# Shaping a nanobody against a Pseudomonas winged helix-turn-helix protein

Our target is a winged helix-turn-helix domain-containing protein from Pseudomonas: MFGFSYADICLSALTRQVVCNARCVRLKPTGFNMLVFLMENAEQIVSRESLLFNVWGYSFDPGTKILEVQLNYLRKNLVTLQSSIVIQTIRGRGLRLYRSDVR

Our starting binder is this nanobody, numbered sequentially along its chain: QVQLVESGGGLVQAGGSLRLACIASGRGAEDYPMAWFRQAPGKEREFVAAISRNGVVSYYGESVKGRFTISRDNAKNTVYLQMNRLKPEDTAVYFCAAIESFLLLLRDKNGAKFWGQGTQVTVSS

A model of the two together, with the target as the first chain:
């Protein structure tokens, strides 16, 4: 139904596909939702607490590595897509999705 | 508490253009992603476009992709919808909406928190 776009990627909510130029991947639901939330907040720092709440519905930090697992999953898919998009860890603050000029 | 007022609707010939504006007021108005919806007579409300709170990410319904552009000016608390190459099937009341998040919009097409009263767009053949 929607096409979400930022920088060199476009998302399809209907199929959970991410397209970059001629390359395409289909993401699992949690990873897709996390990517949507990060893209909605592109170029802004998103805290761990905000990610846990908005992507998993947790109002507390479970102390597990669920966020880190999904972050690694997203980063691998962005590499496969050869996207210029980077998800940067900002130590002590959270994550920031943005378009990198550096290859 | 957020009030939304649309403007810019009217009568236009097919192939023409219109620009809608939505002025948001009230406490925290700038903290919302914004969207346009439309409703034609006898049809359910349809998503048109959405824009992130900082304006860098936009989304479009399939029927308007490539013809409509959503933008925002946060200094003026205003969201715009530029509508080009208008067709008679674009005839509808267009509503501005403040939404809680893009994730909620994906799950619930009625996921808007605040709605404007709407502005009529009529495209004649």
């Amino acid at each position: 139904m929607f096409g979400f776009s930022y920088a060199d990627i476009c998302l399809s909510a209907l199929t959970r596909q991410v397209v970059c130029n001629a390359r395409c991947v289909r993401l699992k639901p949690t990873g897709f939702n996390m990517l949507v939330f990060l893209m909605e907040n592109a170029e802004q720092i998103v805290s761990r607490e905000s990610l846990l709440f908005n992507v998993w519905g947790y109002s507390f930090d479970p102390g597990t590595k669920i966020l880190e697992v999904q972050l690694n999953y997203l980063r691998k898919n962005l590499v496969t897509l050869q996207s210029s998009i980077v998800i940067q860890t900002i130590r002590g603050r959270g994550l920031r999705l943005y378009r990198s000029d550096v290859r | 508490q957020v009030q939304l007022v649309e403007s810019g609707g009217g009568l236009v010939q097919a192939g023409g253009s219109l620009r809608l504006a939505c002025i948001a007021s009230g406490r925290g108005a700038e903290d919302y992603p914004m969207a346009w919806f439309r409703q034609a007579p006898g049809k359910e409300r349809e998503f048109v476009a959405a824009i992130s709170r900082n304006g860098v990410v936009s989304y479009y319904g399939e029927s308007v992709k490539g013809r409509f552009t959503i933008s925002r000016d946060n200094a003026k608390n205003t969201v715009y919808l530029q509508m080009n190459r208008l067709k008679p099937e674009d005839t509808a009341v267009y509503f501005c909406a403040a939404i809680e998040s893009f994730l909620l919009l994906l799950r619930d097409k009625n996921g808007a928190k605040f709605w404007g009263q709407g502005t009529q767009v009529t495209v004649s053949s």

Every structure here is computed rather than measured, and so is every verdict on whether a change strengthens, weakens or preserves binding.

## Candidate 1

We begin with four substitutions in the binder: Ser58 to Gln and Tyr59 to Leu in CDR2, and Phe102 to Arg and Leu105 to Ile in CDR3. Ser58 grazes the target's Phe4 and Ser5, while Tyr59 rests on its Gly3 and Phe4. Phe102 lies against target Glu40, also making a backbone hydrogen bond to it, and Leu105 has no lasting contact.

The set is predicted to weaken affinity greatly, and no reliable complex emerges. Losing two aromatic contacts could be responsible, but we cannot separate the four effects.

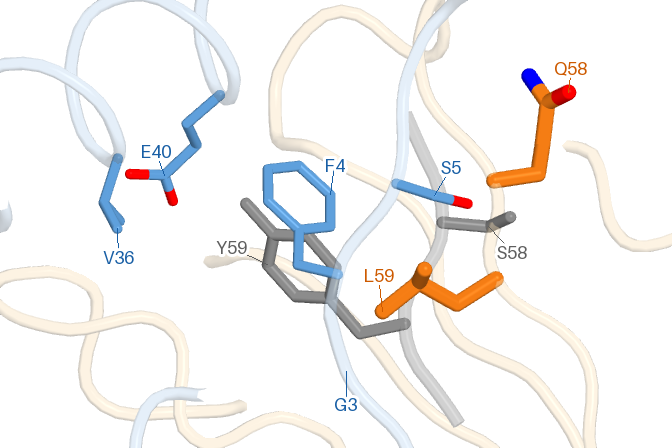
Tyr59 to Leu and Ser58 to Gln near target Gly3, Phe4 and Ser5, with old side chains gray, new ones orange and target residues blue. Dashes in these pictures mark polar contacts in a single prediction; the text follows the consensus of the predictions, so the two can differ.

## Candidate 2

Back on the starting binder, we take Phe102 to Leu alone, replacing the ring that meets target Glu40 with a branched aliphatic group.

The modelled binder is likely far looser than the running best, and its placement becomes uncertain. Leucine is hydrophobic too, so that property alone seems insufficient in these surroundings.

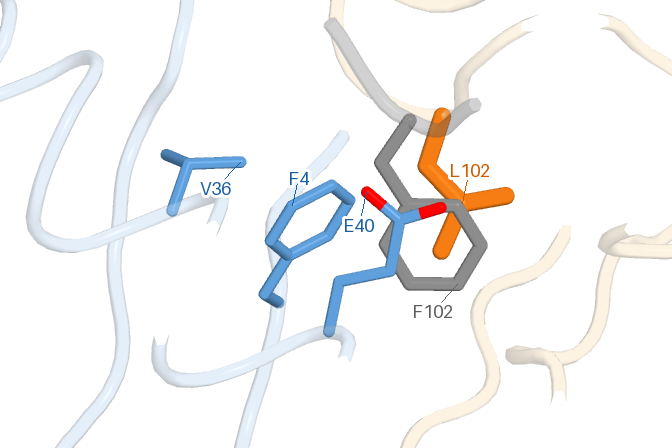
Phe102 to Leu beside target Phe4, Val36 and Glu40.

## Candidate 3

Now consider Phe102 to Ala, which trims the binder's side chain against target Glu40 down to a methyl group.

This is predicted to be a poorer binder than the running best, with no dependable docking arrangement. Lost packing is a plausible cost. Yet alanine suffers less than leucine did, so the penalty does not simply follow the volume removed.

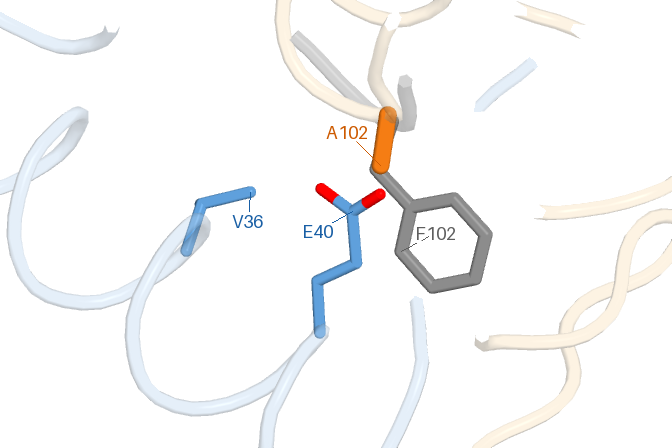
Phe102 to Ala beside target Val36 and Glu40.

## Candidate 4

Here the binder pairs Phe102 to Leu with Leu106 to Arg. Phe102 meets target Glu40, while Leu106 nestles among the target's Phe2, Phe4, Ala13 and Val36.

Predicted affinity falls sharply, and we have no trustworthy contacts to inspect. A charge would probably sit badly in that nonpolar patch, but Phe102 to Leu was already very costly alone, so arginine's share is unknown.

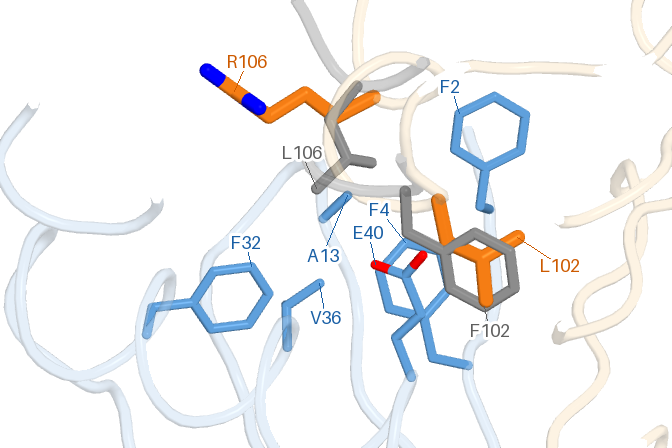
Leu106 to Arg and Phe102 to Leu, overlaid on the earlier pose, with target Phe2, Phe4, Ala13, Val36 and Glu40.

## Candidate 5

We move to the binder's CDR2 for Ser52 to Asp. The serine only brushes Glu40, on a target helix.

We can expect much looser binding than with the running best, and the nanobody finds no well-defined position. The likely reason is repulsion, since aspartate would bring a second negative charge close to the glutamate.

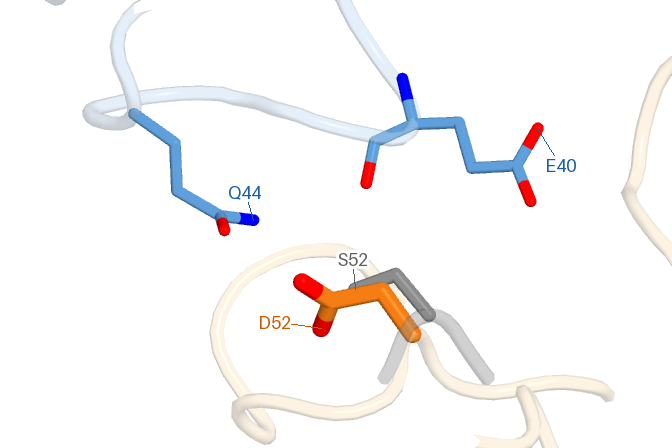
Ser52 to Asp near target Glu40 and Gln44.

## Candidate 6

Next come Ser101 to Thr and Leu106 to Met, both in CDR3. Ser101 lightly touches target Glu40, and Leu106 occupies the target patch formed by Phe2, Phe4, Ala13 and Val36.

The prediction is a better binder, so both substitutions enter the running best. Thr101 skims the target's Phe37, Glu40 and Asn54. Met106 keeps target Ala13 and Val36 and reaches Phe32, giving up Phe2 and Phe4; the binder's framework Phe47 also leaves target Phe2. Flexible methionine may fit better against the helix, and threonine adds a little nonpolar surface, but neither can claim the gain alone.

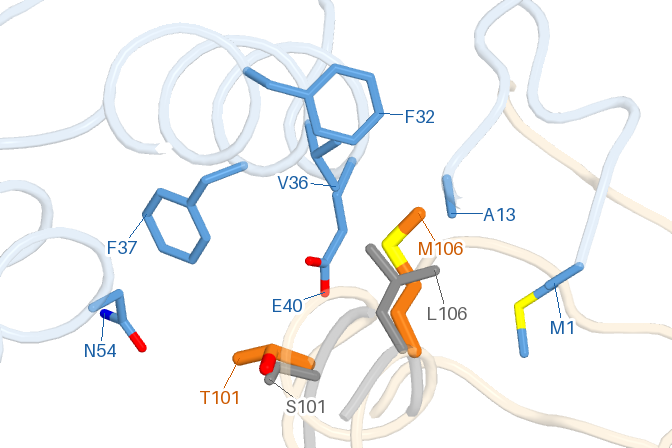
Leu106 to Met and Ser101 to Thr with target Ala13, Phe32, Val36, Phe37, Glu40 and Asn54.

## Candidate 7

On this new background we revisit Phe102 to Leu. The binder's ring now contacts target Phe4 and Glu40, with the backbone still bonded to the glutamate.

The substitution weakens computed affinity, and we leave it behind. Leucine nevertheless keeps those contacts, binder Leu103 gains a backbone hydrogen bond to target Glu40, and binder Met106 picks up target Phe4. The contacts do not explain the decline.

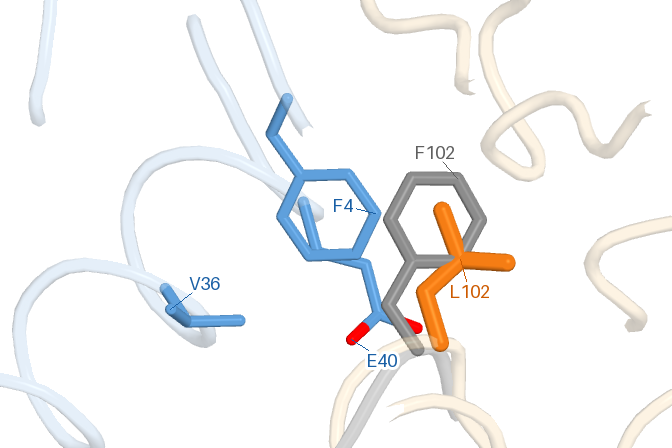
Phe102 to Leu among target Phe4, Val36 and Glu40.

## Candidate 8

This candidate combines Val56 to Leu, Tyr59 to Glu, Leu103 to Asp and Lys109 to Thr. Val56 touches target Tyr6 and Glu43, and Tyr59 covers target Gly3 and Phe4. Leu103 lies along the target's helical Asn33, Val36 and Phe37, while Lys109 has no consistent partner.

Binding is predicted to be far looser than for the running best, without a credible bound structure. Two carboxylates replace side chains on largely nonpolar surfaces, where shedding their water would probably be expensive, though neither is tested separately here.

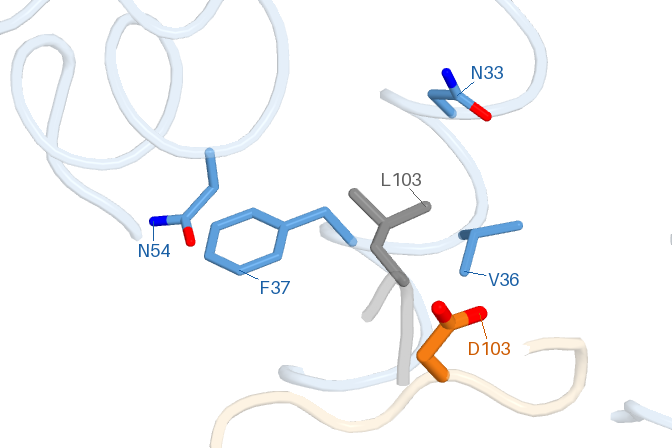
Leu103 to Asp, overlaid on the earlier pose, with target Asn33, Val36, Phe37 and Asn54.

## Candidate 9

Now we make Phe102 to Val and Leu105 to Ile in the binder. The first position sits against target Phe4 and Glu40; the second makes no regular contact.

This is expected to be a much poorer binder than the running best, and its orientation is unresolved. Both replacements branch next to the backbone and might disturb CDR3, and valine may also lack reach.

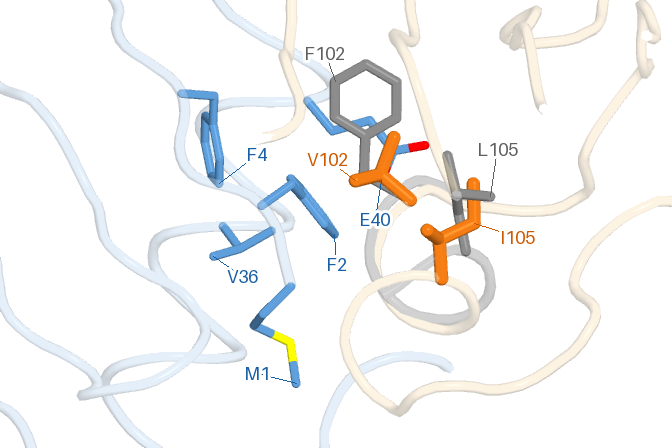
Phe102 to Val and Leu105 to Ile with target Met1, Phe2, Phe4, Val36 and Glu40.

## Candidate 10

Take Val57 to Phe, Ser58 to Leu, Glu100 to Leu and Met106 to Phe together. Val57 contacts target Phe4 and Tyr6, and Ser58 skims the target strand from Gly3 to Ser5. Glu100 grazes target Glu40, and Met106 meets target Ala13, Phe32 and Val36.

Modelled affinity weakens, so the running best stands. Phe57 spreads over target Phe4, Ser5, Met39 and Glu40, Phe106 adds target Phe4, and both new leucines make only glancing contact. Binder Thr101 gains a hydrogen bond to target Glu40, while binder Val56 loses target Glu43. Perhaps the extra bulk compromises the fit even as it creates contacts.

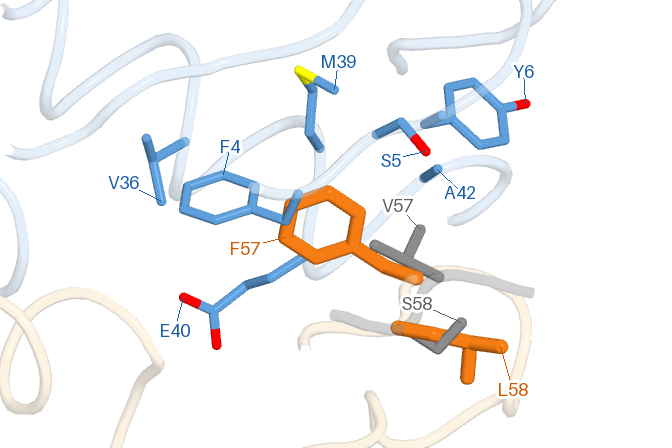
Val57 to Phe and Ser58 to Leu with target Phe4, Ser5, Tyr6, Met39 and Glu40.

## Candidate 11

Here we have Val56 to Leu, Val57 to Ala, Ser58 to Thr and Phe102 to Leu. Val56 rests on target Tyr6 and Glu43, and Val57 on target Phe4 and Tyr6. Ser58 brushes target Gly3 through Ser5, and Phe102 engages target Phe4 and Glu40.

The computed binder is likely far tighter than the running best, and all four substitutions carry forward.

Look at Thr58: it makes a backbone-to-backbone hydrogen bond with target Ser5, plus another hydrogen bond to that residue. Ala57 retains only target Phe4, while Leu56 and Leu102 keep their predecessors' partners. Binder Leu103 gains a backbone bond to target Glu40 and binder Met106 reaches target Phe4, although binder Asn54 loses its packing against target Gln44.

Phe102 to Leu alone gave those same two CDR3 additions and fared worse, which points to the CDR2 substitutions, possibly acting with it. A smaller residue at 57 may let the binder's backbone approach and pair with the target strand.

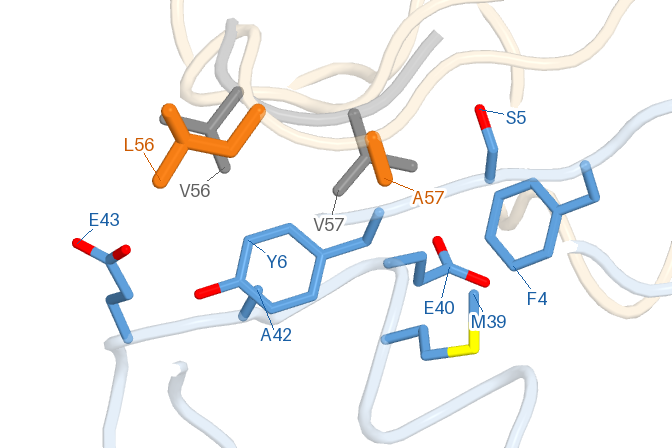
Val57 to Ala and Val56 to Leu with target Phe4, Ser5, Tyr6 and Glu43.

## Candidate 12

From there we try Leu56 to Phe and Tyr59 to Arg. Leu56 leans on target Tyr6 and Glu43, and Tyr59 on target Gly3 and Phe4.

The pair is predicted to make a far poorer binder, with no convincing complex. Glycine leaves the target strand exposed for a flat ring to cover, and arginine may do that job badly. Crowding at binder position 56 could also contribute.

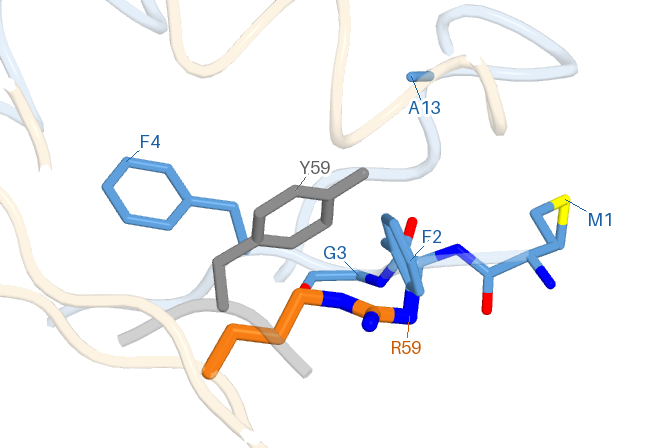
Tyr59 to Arg near target Phe2, Gly3, Phe4 and Ala13.

## Candidate 13

Turning to CDR3, we make Leu102 to Lys and Leu103 to Ala. Leu102 contacts target Phe4 and Glu40, Leu103 contacts target Asn33, Val36 and Phe37, and both backbones hydrogen-bond to that glutamate.

Expected affinity drops steeply, and the binding geometry is uncertain. Lysine might seem a natural partner for glutamate, but any attraction apparently fails to repay the loss of two leucines' packing.

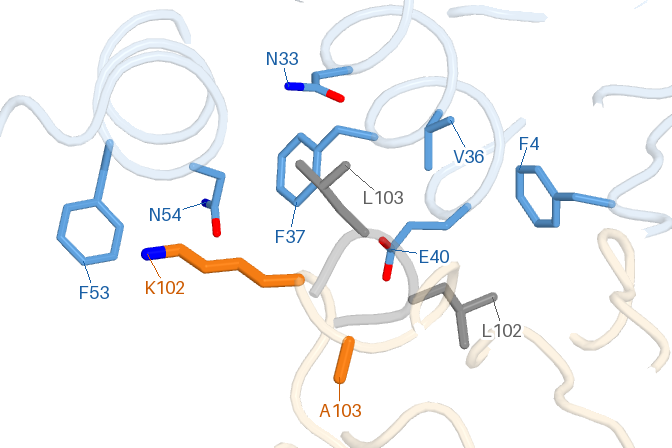
Leu103 to Ala and Leu102 to Lys, overlaid on the earlier pose, with target Phe4, Asn33, Val36, Phe37 and Glu40.

## Candidate 14

Now Tyr59 to Glu comes by itself, replacing the binder's ring over target Gly3 and Phe4.

The nanobody is modelled as much looser than the running best and cannot be placed reliably. This time one position accounts for the result. A preference for a broad, uncharged ring would fit it, along with the combinations that put leucine or arginine here.

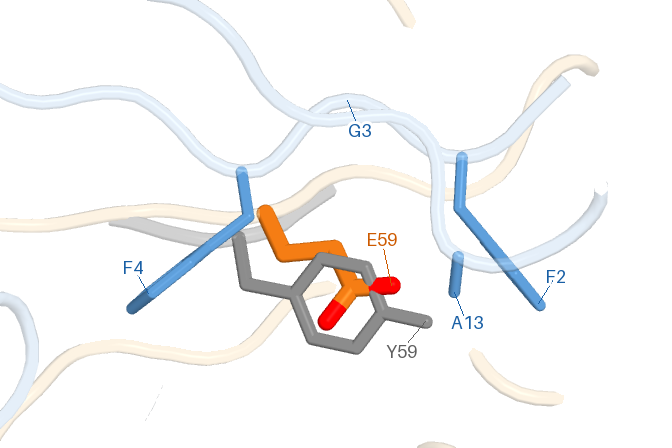
Tyr59 to Glu near target Phe2, Gly3, Phe4 and Ala13.

## Candidate 15

We return to Ser52 to Asp, with the binder's serine now packed against target Glu40.

The prediction is a far poorer binder than the running best, with no settled pose. Seeing this on two backgrounds supports our inference that the neighboring carboxylates repel.

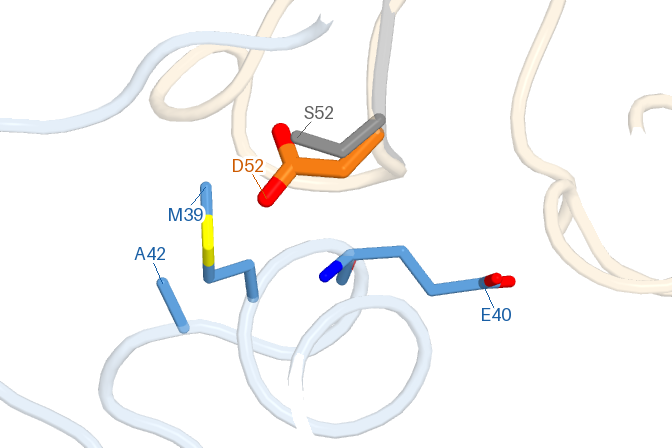
Ser52 to Asp beside target Met39, Glu40 and Ala42.

## Candidate 16

Pro33 to Val takes us into the binder's CDR1, where the proline just grazes target Glu40.

Computed affinity is greatly weakened. Valine grazes the same residue, but the pose shifts. Binder Ala57 gains target Tyr6 and binder Thr101 hydrogen-bonds to target Glu40, while binder Leu103 loses its backbone bond to that glutamate. Proline's rigidity may help position the neighboring loops.

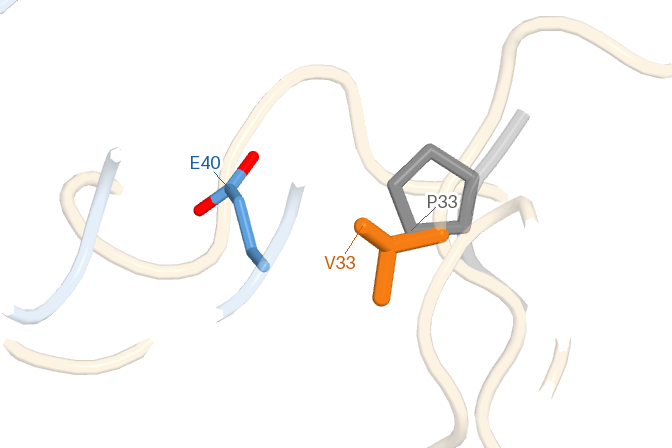
Pro33 to Val near target Glu40.

## Candidate 17

Consider Arg53 to Lys, Leu56 to His, Thr58 to Ile and Leu102 to Arg. Arg53 hydrogen-bonds to target Asn41 and Gln44, and Thr58 to target Ser5. Leu56 touches target Tyr6 and Glu43, and Leu102 engages target Phe4 and Glu40.

Predicted binding is far looser than for the running best, leaving no clear interface. Isoleucine lacks threonine's hydroxyl, lysine offers fewer hydrogen bonds than arginine, and two nonpolar contacts turn polar. Any of these could matter.

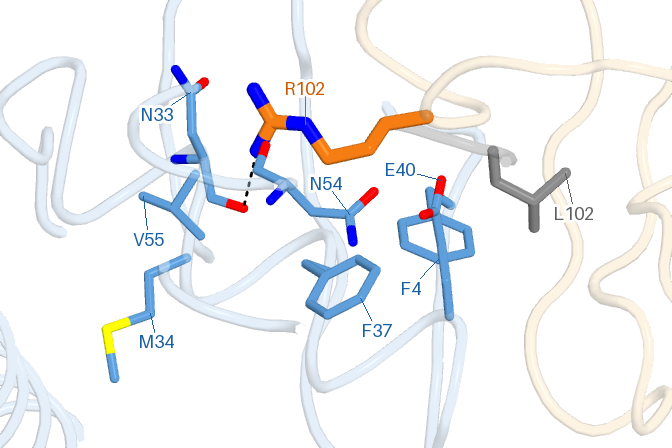
Leu102 to Arg with target Phe4, Asn33, Phe37, Glu40 and Asn54.

## Candidate 18

Ile99 to Val removes one carbon from a CDR3 residue that has no persistent contact with the target.

This is predicted to be a better binder, and it becomes the running best. Valine has no persistent target contact either, so the interface offers no direct explanation. It may help the loop settle against the nanobody's own framework, but that is conjecture.

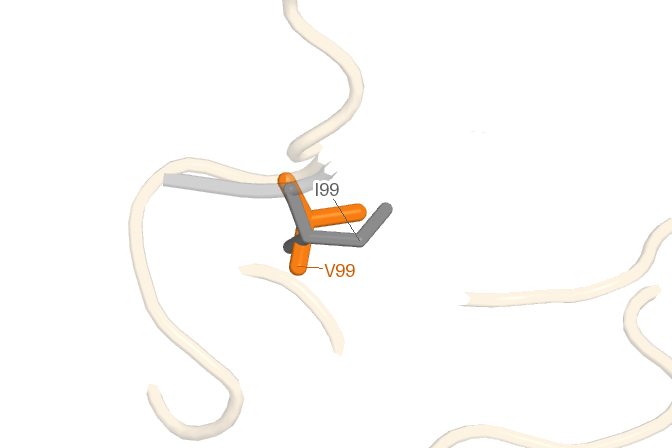
Ile99 to Val, with no target residue close enough to be drawn.

## Candidate 19

With Thr101 to Asn, we change the binder residue lying against target Phe37.

The substitution is predicted to weaken affinity severely, and no reliable complex results, so threonine stays. Asparagine's polar amide probably suits the aromatic neighbor less well than threonine's compact, methyl-bearing side chain.

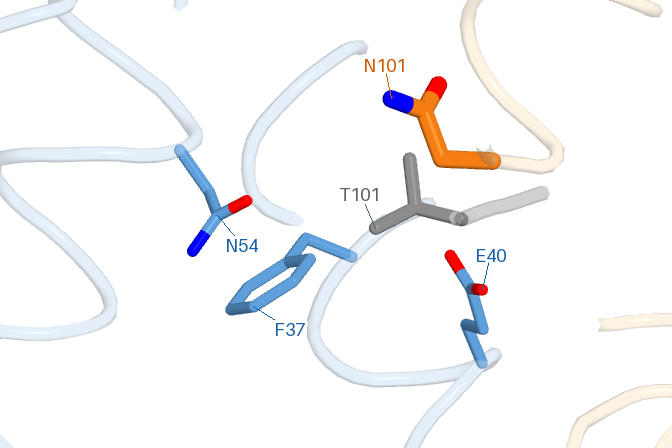
Thr101 to Asn near target Phe37, Glu40 and Asn54.

## What this target wants from a binder

Our overall best is candidate 18, predicted to bind far better than the start. It carries Val56 to Leu, Val57 to Ala, Ser58 to Thr, Ile99 to Val, Ser101 to Thr, Phe102 to Leu and Leu106 to Met.

Here is its sequence: QVQLVESGGGLVQAGGSLRLACIASGRGAEDYPMAWFRQAPGKEREFVAAISRNGLATYYGESVKGRFTISRDNAKNTVYLQMNRLKPEDTAVYFCAAVETLLLLMRDKNGAKFWGQGTQVTVSS

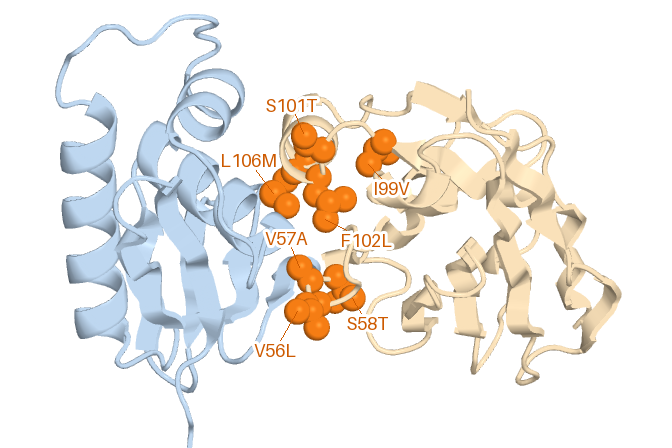
The whole final complex, with the target pale blue, the binder pale orange and side chains that differ from the start as orange spheres.

This confidently modelled interface has two main parts. Along the target's Gly3 to Tyr6 strand, the predictions favor the binder combination of aliphatic Leu56, small Ala57, hydrogen-bonding Thr58 and aromatic Tyr59. The framework extends that seam, with Tyr60, Glu62 and Lys65 bonding to the backbones of target Gly3, Met1 and Phe2, respectively.

Along the target helix, they favor uncharged packing from CDR3. Thr101 meets target Phe37, Leu103 meets target Asn33 and Val36, and flexible Met106 sits among target Phe4, Leu11, Ala13, Phe32 and Val36. Target Glu40 receives backbone hydrogen bonds from binder Leu102 and Leu103, with the binder's small, neutral Ser52 alongside. Nearby, binder Arg53 bonds to target Asn41 and Gln44, and binder Asn54 to the backbone of target Ala42.

The predictions argue against acidic residues at binder positions 52 and 59, valine in place of Pro33, and asparagine at 101. Charges at 102, 103 and 106 also look unfavorable, though they appear only in combinations. Finally, they favor judging each residue in its setting: Val99 helps without a steady target contact, and leucine at 102 loses to phenylalanine as a single substitution, yet belongs to the best design alongside the reshaped CDR2.